Substitutions in a nanobody facing Paenibacillus cytochrome c

A positively charged arginine, set in a loop, is the most distinctive residue of this site on cytochrome c from Paenibacillus. Cytochrome c is a heme protein that carries electrons. The binder is a nanobody, which meets its target mainly through three loops, CDR1 to CDR3. Structures and effects on binding alike are computed, taken from a structure prediction model's assessment of each interface; none is measured.

Target, cytochrome c: MTGIVLIIAAVLTGCGSSTPLDGPEDVMRIYRTSCLSCHGTELQGRVGEQTNLQQVGNRLSEEDIRTRIEQGGDIMPDFKSKLKPEEIEALAAWLADKH
Starting nanobody: DVQLVESGGGLVQPGGSLRLSCAYSGSTSNIIFVDWYRQAPGKERELVAGILLKYSNYADSTNYADSVKGRFTISRDSAKNTVYLQMNSLKPEDTAVYYCNAVSLEDDLVYKYWGQGTQVTVSS

Predicted starting complex, target first:
């Protein structure tokens, strides 16, 4: 009986924070709640190649990423009214380091 | 907790078709998306297709690996808690174990769940 409960707890530990989501926790919380459904748990993208963020820092500057988050585009919603400017800046800084 | 059961794998000739099913059960209301992955012997597990289940503005949005676009179709039947992978025009390079993956978000924590896998073999 006790061993089954411990196995269930081990499954939960296997679902903890992943290596690809390696940013500050306040940024990761925003990513999980606002971005993950379209961009994925590993930044791999879920709604077309343009949603792949794994190497986004190689093709877009931090400012370009910030603008994309603020204004949205195509199927991506804008976040200017939904996130604070400092939250958008922190997301953009984290993503700009993705090569 | 979420459980995933894949079915529908088998042996098929090149050019043939198979339909894979992923039945999900348990605490399913927080599932955000379901993906199909595959792993061929000696290779890394790779994403094949995914479907978004949650957030009504984006529900049923789908994505595909380039290698399967136009041949594979992911879909769902929410009444049956099942996601399907229709695989047409199958090729020997599609031979792999196919895995269903579900991701949920509960209390700001991400949980990943995997099925046991189903073998697909395409051989002449």
């Amino acid at each position: 009986m006790t061993g089954i409960v411990l196995i269930i707890a081990a499954v939960l530990t296997g679902c903890g924070s992943s290596t690809p989501l390696d940013g500050p926790e306040d940024v990761m919380r925003i990513y999980r709640t606002s971005c993950l459904s379209c961009h994925g748990t590993e930044l791999q993208g879920r709604v077309g190649e343009q949603t792949n963020l794994q190497q986004v820092g190689n093709r877009l500057s931090e400012e370009d990423i910030r603008t994309r988050i603020e204004q949205g585009g195509d199927i991506m919603p804008d976040f200017k009214s939904k996130l604070k400017p400092e939250e958008i800046e922190a997301l953009a800084a984290w993503l700009a380091d993705k090569h | 907790d979420v459980q995933l059961v894949e079915s529908g794998g088998g042996l098929v000739q090149p050019g043939g078709s198979l339909r894979l099913s992923c039945a999900y059960s348990g605490s399913t209301s927080n599932i955000i998306f379901v993906d199909w992955y595959r792993q061929a012997p000696g290779k890394e597990r790779e994403l094949v297709a995914g479907i978004l289940l949650k957030y009504s503005n984006y529900a049923d949005s789908t994505n595909y690996a380039d290698s399967v676009k136009g041949r594979f179709t992911i879909s769902r039947d929410s009444a049956k808690n099942t996601v399907y992978l229709q695989m047409n025009s199958l090729k020997p390079e599609d031979t792999a174990v196919y895995y269903c993956n579900a991701v949920s978000l509960e209390d700001d924590l991400v949980y990943k769940y995997w099925g046991q896998g189903t073998q697909v073999t395409v051989s002449s």

Numbers run sequentially along each chain shown, not by an antibody scheme. The distinctive arginine is the target's Arg46. In the starting model, the binder's Asp35 forms a salt bridge with it and Phe33 lies against it. Nearby, CDR3 covers the target's helix residues Arg29, Arg32 and Thr33, while the binder's Lys112 pairs with the target's Glu42. Each design below is compared with the running best, which at first is the starting nanobody.

Design 1. What happens when p.Phe33Tyr in CDR1 is combined with p.Leu105Ala in CDR3?
Result: the pair is expected to reduce affinity, so the start remains the running best. Before the change, Phe33 rests on the target's Arg46 and Leu105 covers Arg32 and Thr33. Afterwards the model settles on no reliable placement, so the new contacts cannot be read. Alanine is much smaller than leucine, and lost greasy cover is a likely reason, though the pair hides each share.

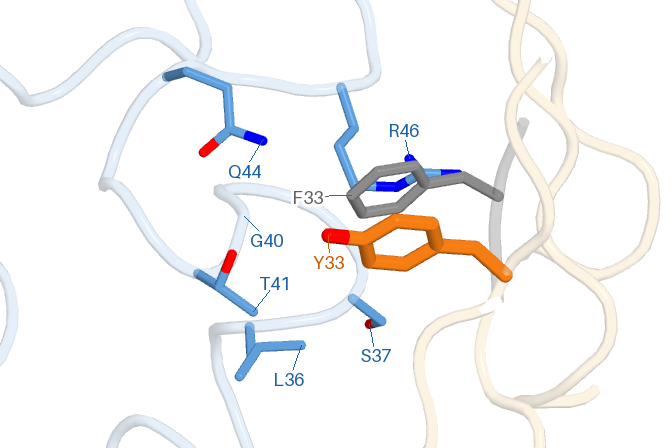
Close-up of p.Phe33Tyr, with the old side chain gray, the new one orange and target residues, including Ser37 and Arg46, blue. Each close-up shows one of several predicted models, with close polar atoms joined by dashes; the text goes by what most predictions agree on, which may be fewer bonds.

Design 2. How does the nanobody respond to p.Phe33Leu in CDR1 together with p.Tyr58His in CDR2?
Result: affinity is again expected to fall, and the running best is unchanged. Phe33 starts against the target's Arg46, and Tyr58 against Pro77; with both replaced, the predicted placement is too uncertain to interpret. Leucine lacks phenylalanine's flat aromatic ring, which may matter beside an arginine, but the histidine could equally contribute.

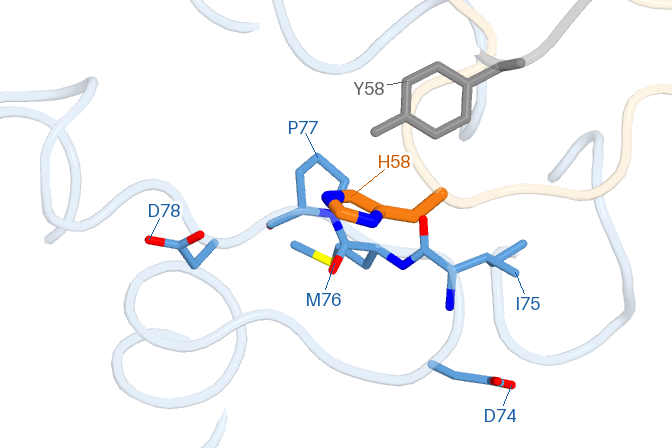
Close-up of p.Tyr58His laid onto the earlier design's pose, near the target's Pro77 and Asp78.

Design 3. What do two smaller side chains do, p.Leu52Thr in CDR2 and p.Val110Ala in CDR3?
Result: this pair is expected to enhance affinity and becomes the running best. Leu52 had lain on the target's Ser37; Thr52 only grazes Arg46. Ala110 still rests on Arg32, as Val110 did. The whole pose shifts: the binder's Phe33 now also reaches Ser37 and its Leu47 meets Arg46, while Tyr55 lets go of Ser37. Perhaps the reduced bulk allows this resettling, but the two substitutions cannot be separated here.

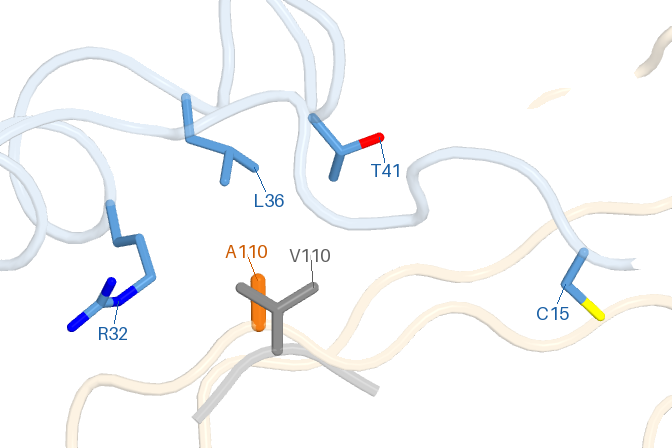
Close-up of p.Val110Ala, with the target's Arg32 and Leu36 among the residues drawn.

Design 4. Can CDR1 take p.Val34Ser and p.Asp35Gly side by side?
Result: a large loss is predicted; the design is expected to reduce affinity strongly and is not carried forward. In the running best, Val34 makes only marginal contact with the target's Arg46, whereas Asp35 holds it in a salt bridge. The new placement is unreliable. Glycine has no side chain and no charge to offer the arginine, which is the likelier source of trouble, though serine's part is untested.

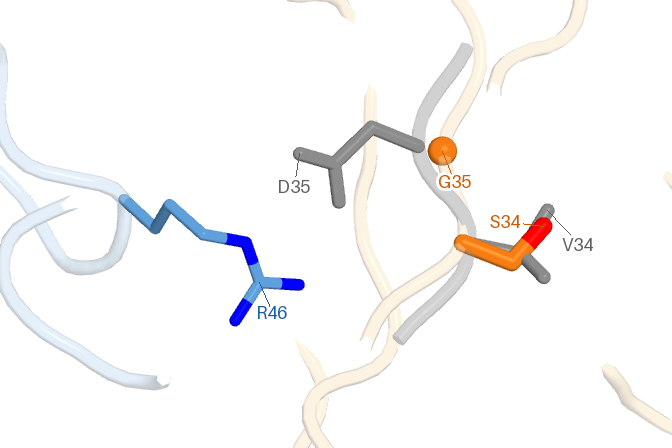
Close-up of p.Val34Ser and p.Asp35Gly laid onto the earlier design's pose, beside the target's Arg46.

Design 5. What follows from p.Phe33Ile in CDR1 and p.Asp108Tyr in CDR3?
Result: they are expected to reduce affinity, and the running best stays. Phe33 had touched the target's Leu36, Ser37 and Arg46. Asp108 had lain along Arg29 and Thr33, with its backbone hydrogen-bonded to Arg32. No dependable pose replaces these contacts. Tyrosine brings no negative charge to a patch rich in arginine, a plausible reason, but isoleucine's effect is mixed in.

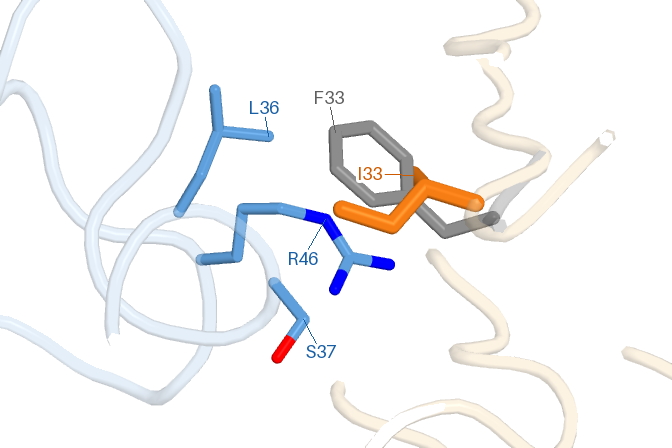
Close-up of p.Phe33Ile laid onto the earlier design's pose, near the target's Leu36, Ser37 and Arg46.

Design 6. What if p.Phe33Tyr returns, this time with p.Leu53Phe in CDR2?
Result: a large gain is predicted. The pair is expected to enhance affinity strongly and is the new running best. Yet Tyr33 touches the same target residues as Phe33 did, Leu36, Ser37 and Arg46, and residue 53 has no lasting contact with the target before or after. The contacts therefore do not explain the gain, nor show which substitution brings it.

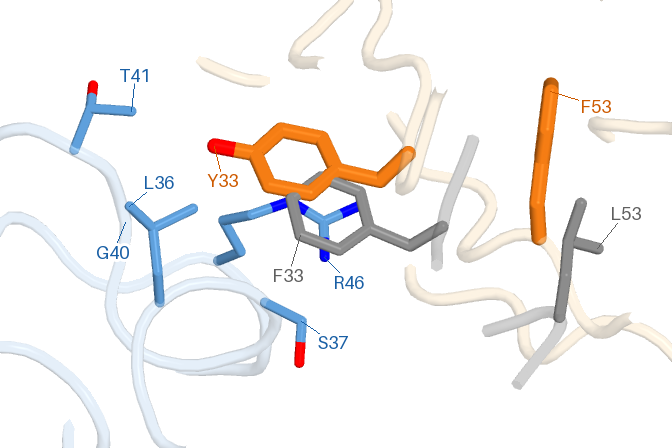
Close-up of p.Phe33Tyr and p.Leu53Phe, with the target's Leu36, Ser37 and Arg46 among the residues drawn.

Design 7. How does the running best fare with p.Tyr33Phe in CDR1 and p.Ala110Val in CDR3?
Result: much worse, by prediction; affinity is expected to be strongly reduced, and the running best holds. Phe33 keeps the target's Leu36 and Arg46 but loses Ser37. Val110 lies more firmly on Arg32, where Ala110 had only brushed Arg32 and Leu36. Elsewhere, the binder's Asp108 gives up its salt bridge with Arg29. That lost charge pairing may account for part of the drop, whichever substitution causes it.

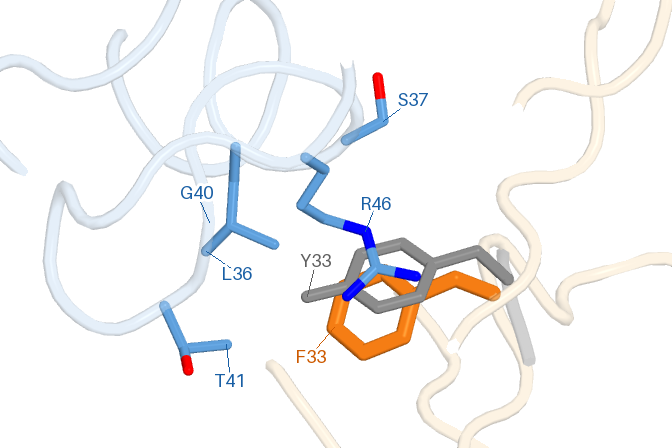
Close-up of p.Tyr33Phe, with the target's Leu36, Ser37 and Arg46 among the residues drawn.

Design 8. Does the site accept p.Ile32Asn in CDR1 with p.Leu105Ile in CDR3?
Result: the pair is expected to reduce affinity by a wide margin and is set aside. The binder's Asn32 gains a hydrogen bond to the target's Ser37, where Ile32 had only skimmed Leu36. Leu105, however, had rested squarely on Arg32 and Thr33, and Ile105 makes just slight contact with Arg32 and Leu36. Leucine and isoleucine are equally greasy but differently shaped, so poorer packing may outweigh the new hydrogen bond.

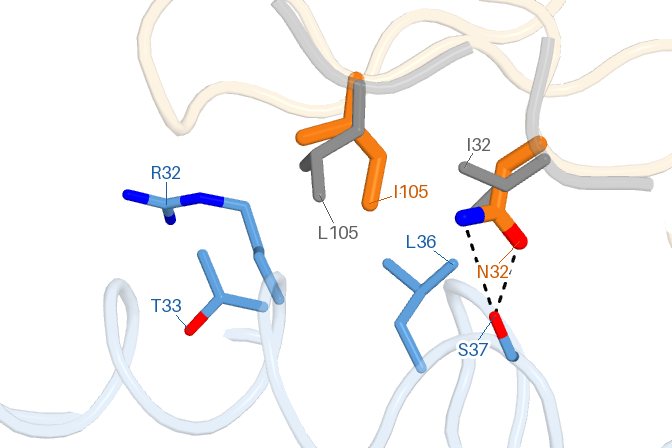
Close-up of p.Ile32Asn and p.Leu105Ile, near the target's Arg32, Thr33, Leu36 and Ser37.

Design 9. What does a single trim in CDR3, p.Ala110Gly, do?
Result: it is expected to reduce affinity greatly, and the running best stays. Slight contact with the target's Arg32 survives, the touch on Leu36 disappears, and the pose shifts. Because this substitution stands alone, the predicted loss belongs to it. Glycine makes a loop more flexible, which may be why so small a change costs so much.

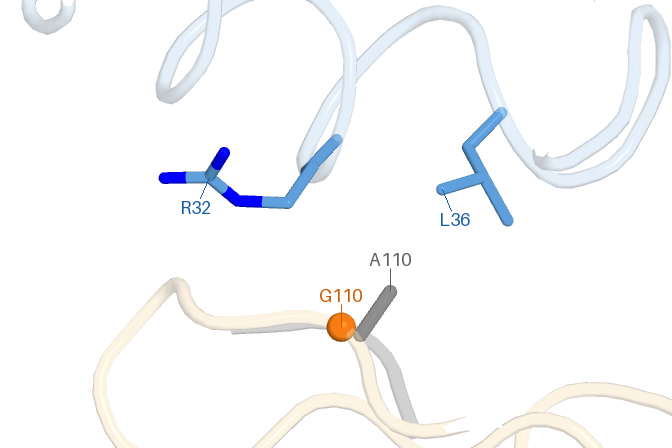
Close-up of p.Ala110Gly, near the target's Arg32 and Leu36.

Design 10. What becomes of the interface with p.Ile32Leu in CDR1 and p.Leu109Phe in CDR3?
Result: a strong reduction in affinity is expected, leaving the running best in place. Both new side chains touch the target only lightly, Leu32 at Arg32 and Leu36, Phe109 at Glu25 and Arg32. Meanwhile the neighboring Asp108 loses its salt bridge with Arg29 and its contact with Thr33. The larger phenylalanine may disturb Asp108, although the leucine cannot be ruled out.

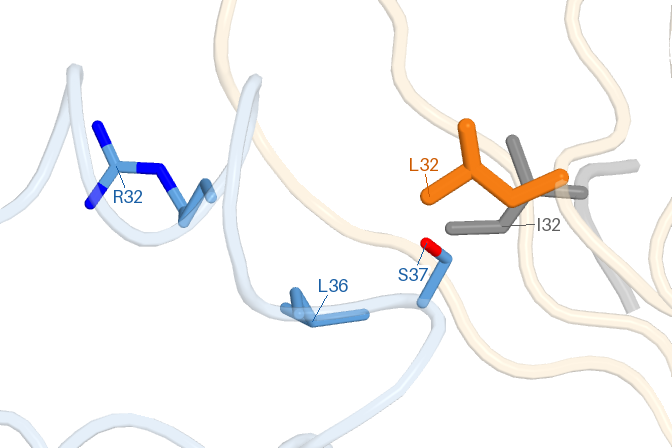
Close-up of p.Ile32Leu, near the target's Arg32, Leu36 and Ser37.

Design 11. What happens with p.Tyr33Phe in CDR1 and p.Val103Pro in CDR3?
Result: affinity is expected to be much reduced, and nothing is carried forward. Tyr33 had rested on the target's Leu36, Ser37 and Arg46, and Val103 on Thr41; the altered nanobody has no trustworthy placement. Proline stiffens the backbone, so it may disturb the loop, but the loss of tyrosine's hydroxyl is tested at the same time.

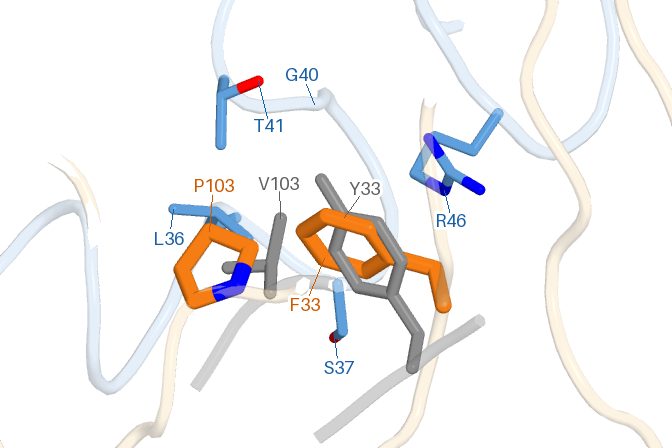
Close-up of p.Tyr33Phe and p.Val103Pro, with the target's Ser37, Thr41 and Arg46 among the residues drawn.

Design 12. What does reversing a charge in CDR3, p.Lys112Glu, do?
Result: it is expected to enhance affinity, and it becomes the running best. Lys112 had formed a salt bridge with the target's Glu42. Glu112 instead hydrogen-bonds to Thr41 and lies against it, with its negative charge uncomfortably close to Glu42. The Thr41 contacts may help, but simple charge reasoning points the other way, so the gain is only partly explained.

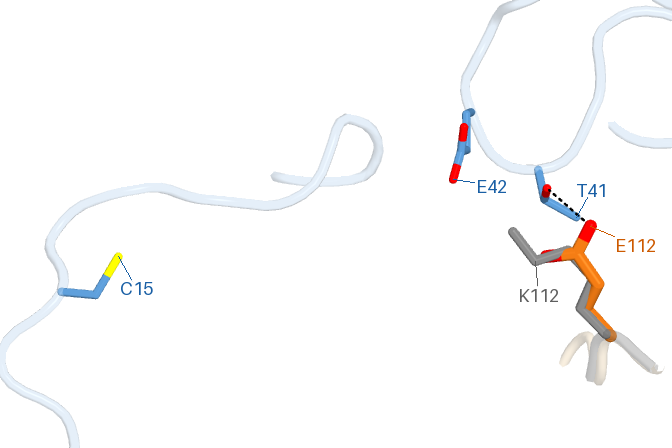
Close-up of p.Lys112Glu, with the target's Thr41 and Glu42 among the residues drawn.

Design 13. How much do p.Tyr55Gly and p.Ser56Pro in CDR2 matter?
Result: affinity is expected to stay about the same, and the running best is kept. Neither position holds lasting contact with the target, before or after, which fits the flat outcome. The pose does shift, and Glu112 loses its hydrogen bond to the target's Thr41 and its closeness to Glu42.

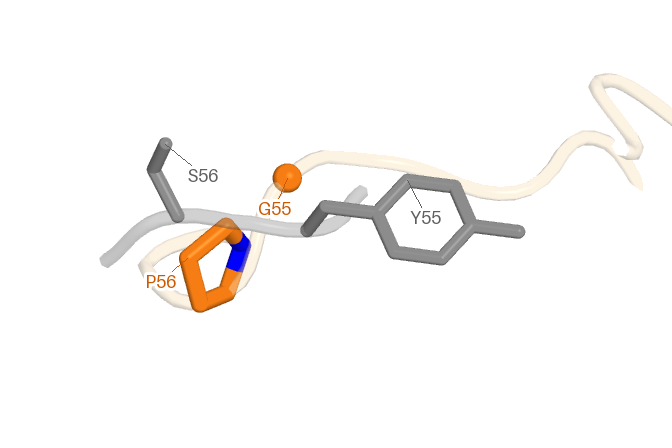
Close-up of p.Tyr55Gly and p.Ser56Pro, with no target residue close enough to be drawn.

Design 14. Can p.Ile51Ala in CDR2 go with p.Leu105Tyr in CDR3?
Result: the combination is expected to reduce affinity severely and is dropped. Ile51 had made only faint contact with the target's Arg46, while Leu105 covered Arg32 and Thr33. The new pose is too uncertain to read. Tyrosine is bulkier and more polar than leucine, so it may fit this spot poorly; the alanine's share remains unknown.

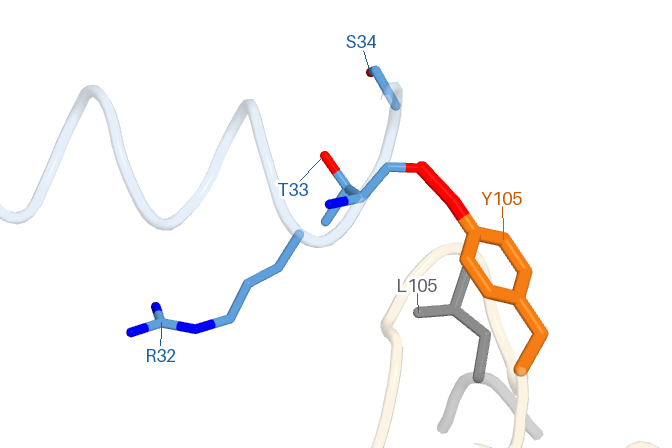
Close-up of p.Leu105Tyr, near the target's Arg32, Thr33 and Ser34.

Design 15. What does p.Ala110Val in CDR3 do on its own?
Result: it is expected to reduce affinity strongly, and the running best remains. Val110 actually touches more of the target, resting on Arg32 and Leu36 where Ala110 met Arg32 alone. But the binder's Asp108 loses Thr33, and Glu112 moves away from Glu42. The extra bulk probably disturbs the neighboring contacts.

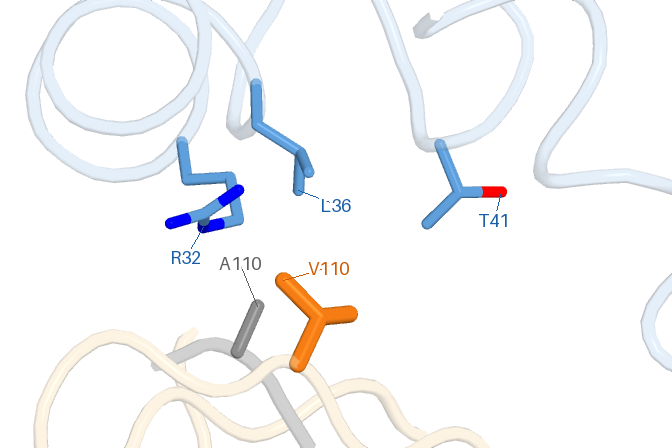
Close-up of p.Ala110Val, near the target's Arg32, Leu36 and Thr41.

Design 16. And p.Ser56Pro in CDR2, without a partner?
Result: no real change in affinity is expected, so the running best stands. Residue 56 keeps clear of the target with either side chain, which suits a neutral outcome.

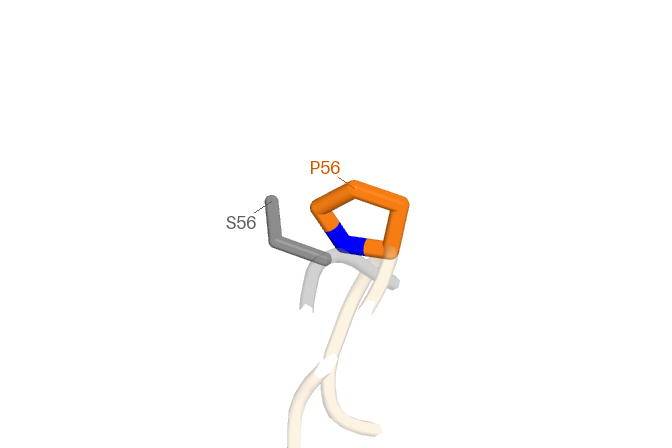
Close-up of p.Ser56Pro, with the old binder laid onto the new pose and no target residue close enough to be drawn.

The overall best is therefore Design 12, which carries Tyr33, Thr52, Phe53, Ala110 and Glu112. Its affinity is predicted to be far better than the start's.

Final nanobody: DVQLVESGGGLVQPGGSLRLSCAYSGSTSNIIYVDWYRQAPGKERELVAGITFKYSNYADSTNYADSVKGRFTISRDSAKNTVYLQMNSLKPEDTAVYYCNAVSLEDDLAYEYWGQGTQVTVSS

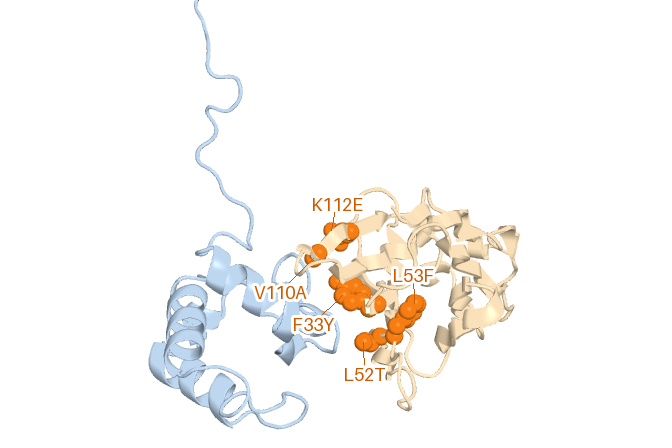
The whole final complex, with the target pale blue, the binder pale orange and the side chains that differ from the start shown as orange spheres.

What does this target want from a binder? The predictions favor a negative charge at binder position 35 to pair with the target's Arg46, and an aromatic side chain at 33 beside it. Tyrosine looks best at 33, though it is never tested alone. Leucine at 105 suits Arg32 and Thr33: alanine, isoleucine and tyrosine all accompany losses, each with a partner substitution. Asp108 is worth keeping near Arg29, with the same caution. Position 110 gives the clearest lesson, since alanine is favored over both glycine and valine when each is tried singly. At 112, glutamate is favored over lysine despite the nearby Glu42, a warning against trusting charge rules alone. Thr52 and Phe53 arrive in successful pairs, so their own worth is unsettled. Position 56 tolerates proline and offers little leverage. Above all, the predictions favor avoiding added bulk or lost side chains where CDR3 meets the arginine-rich helix.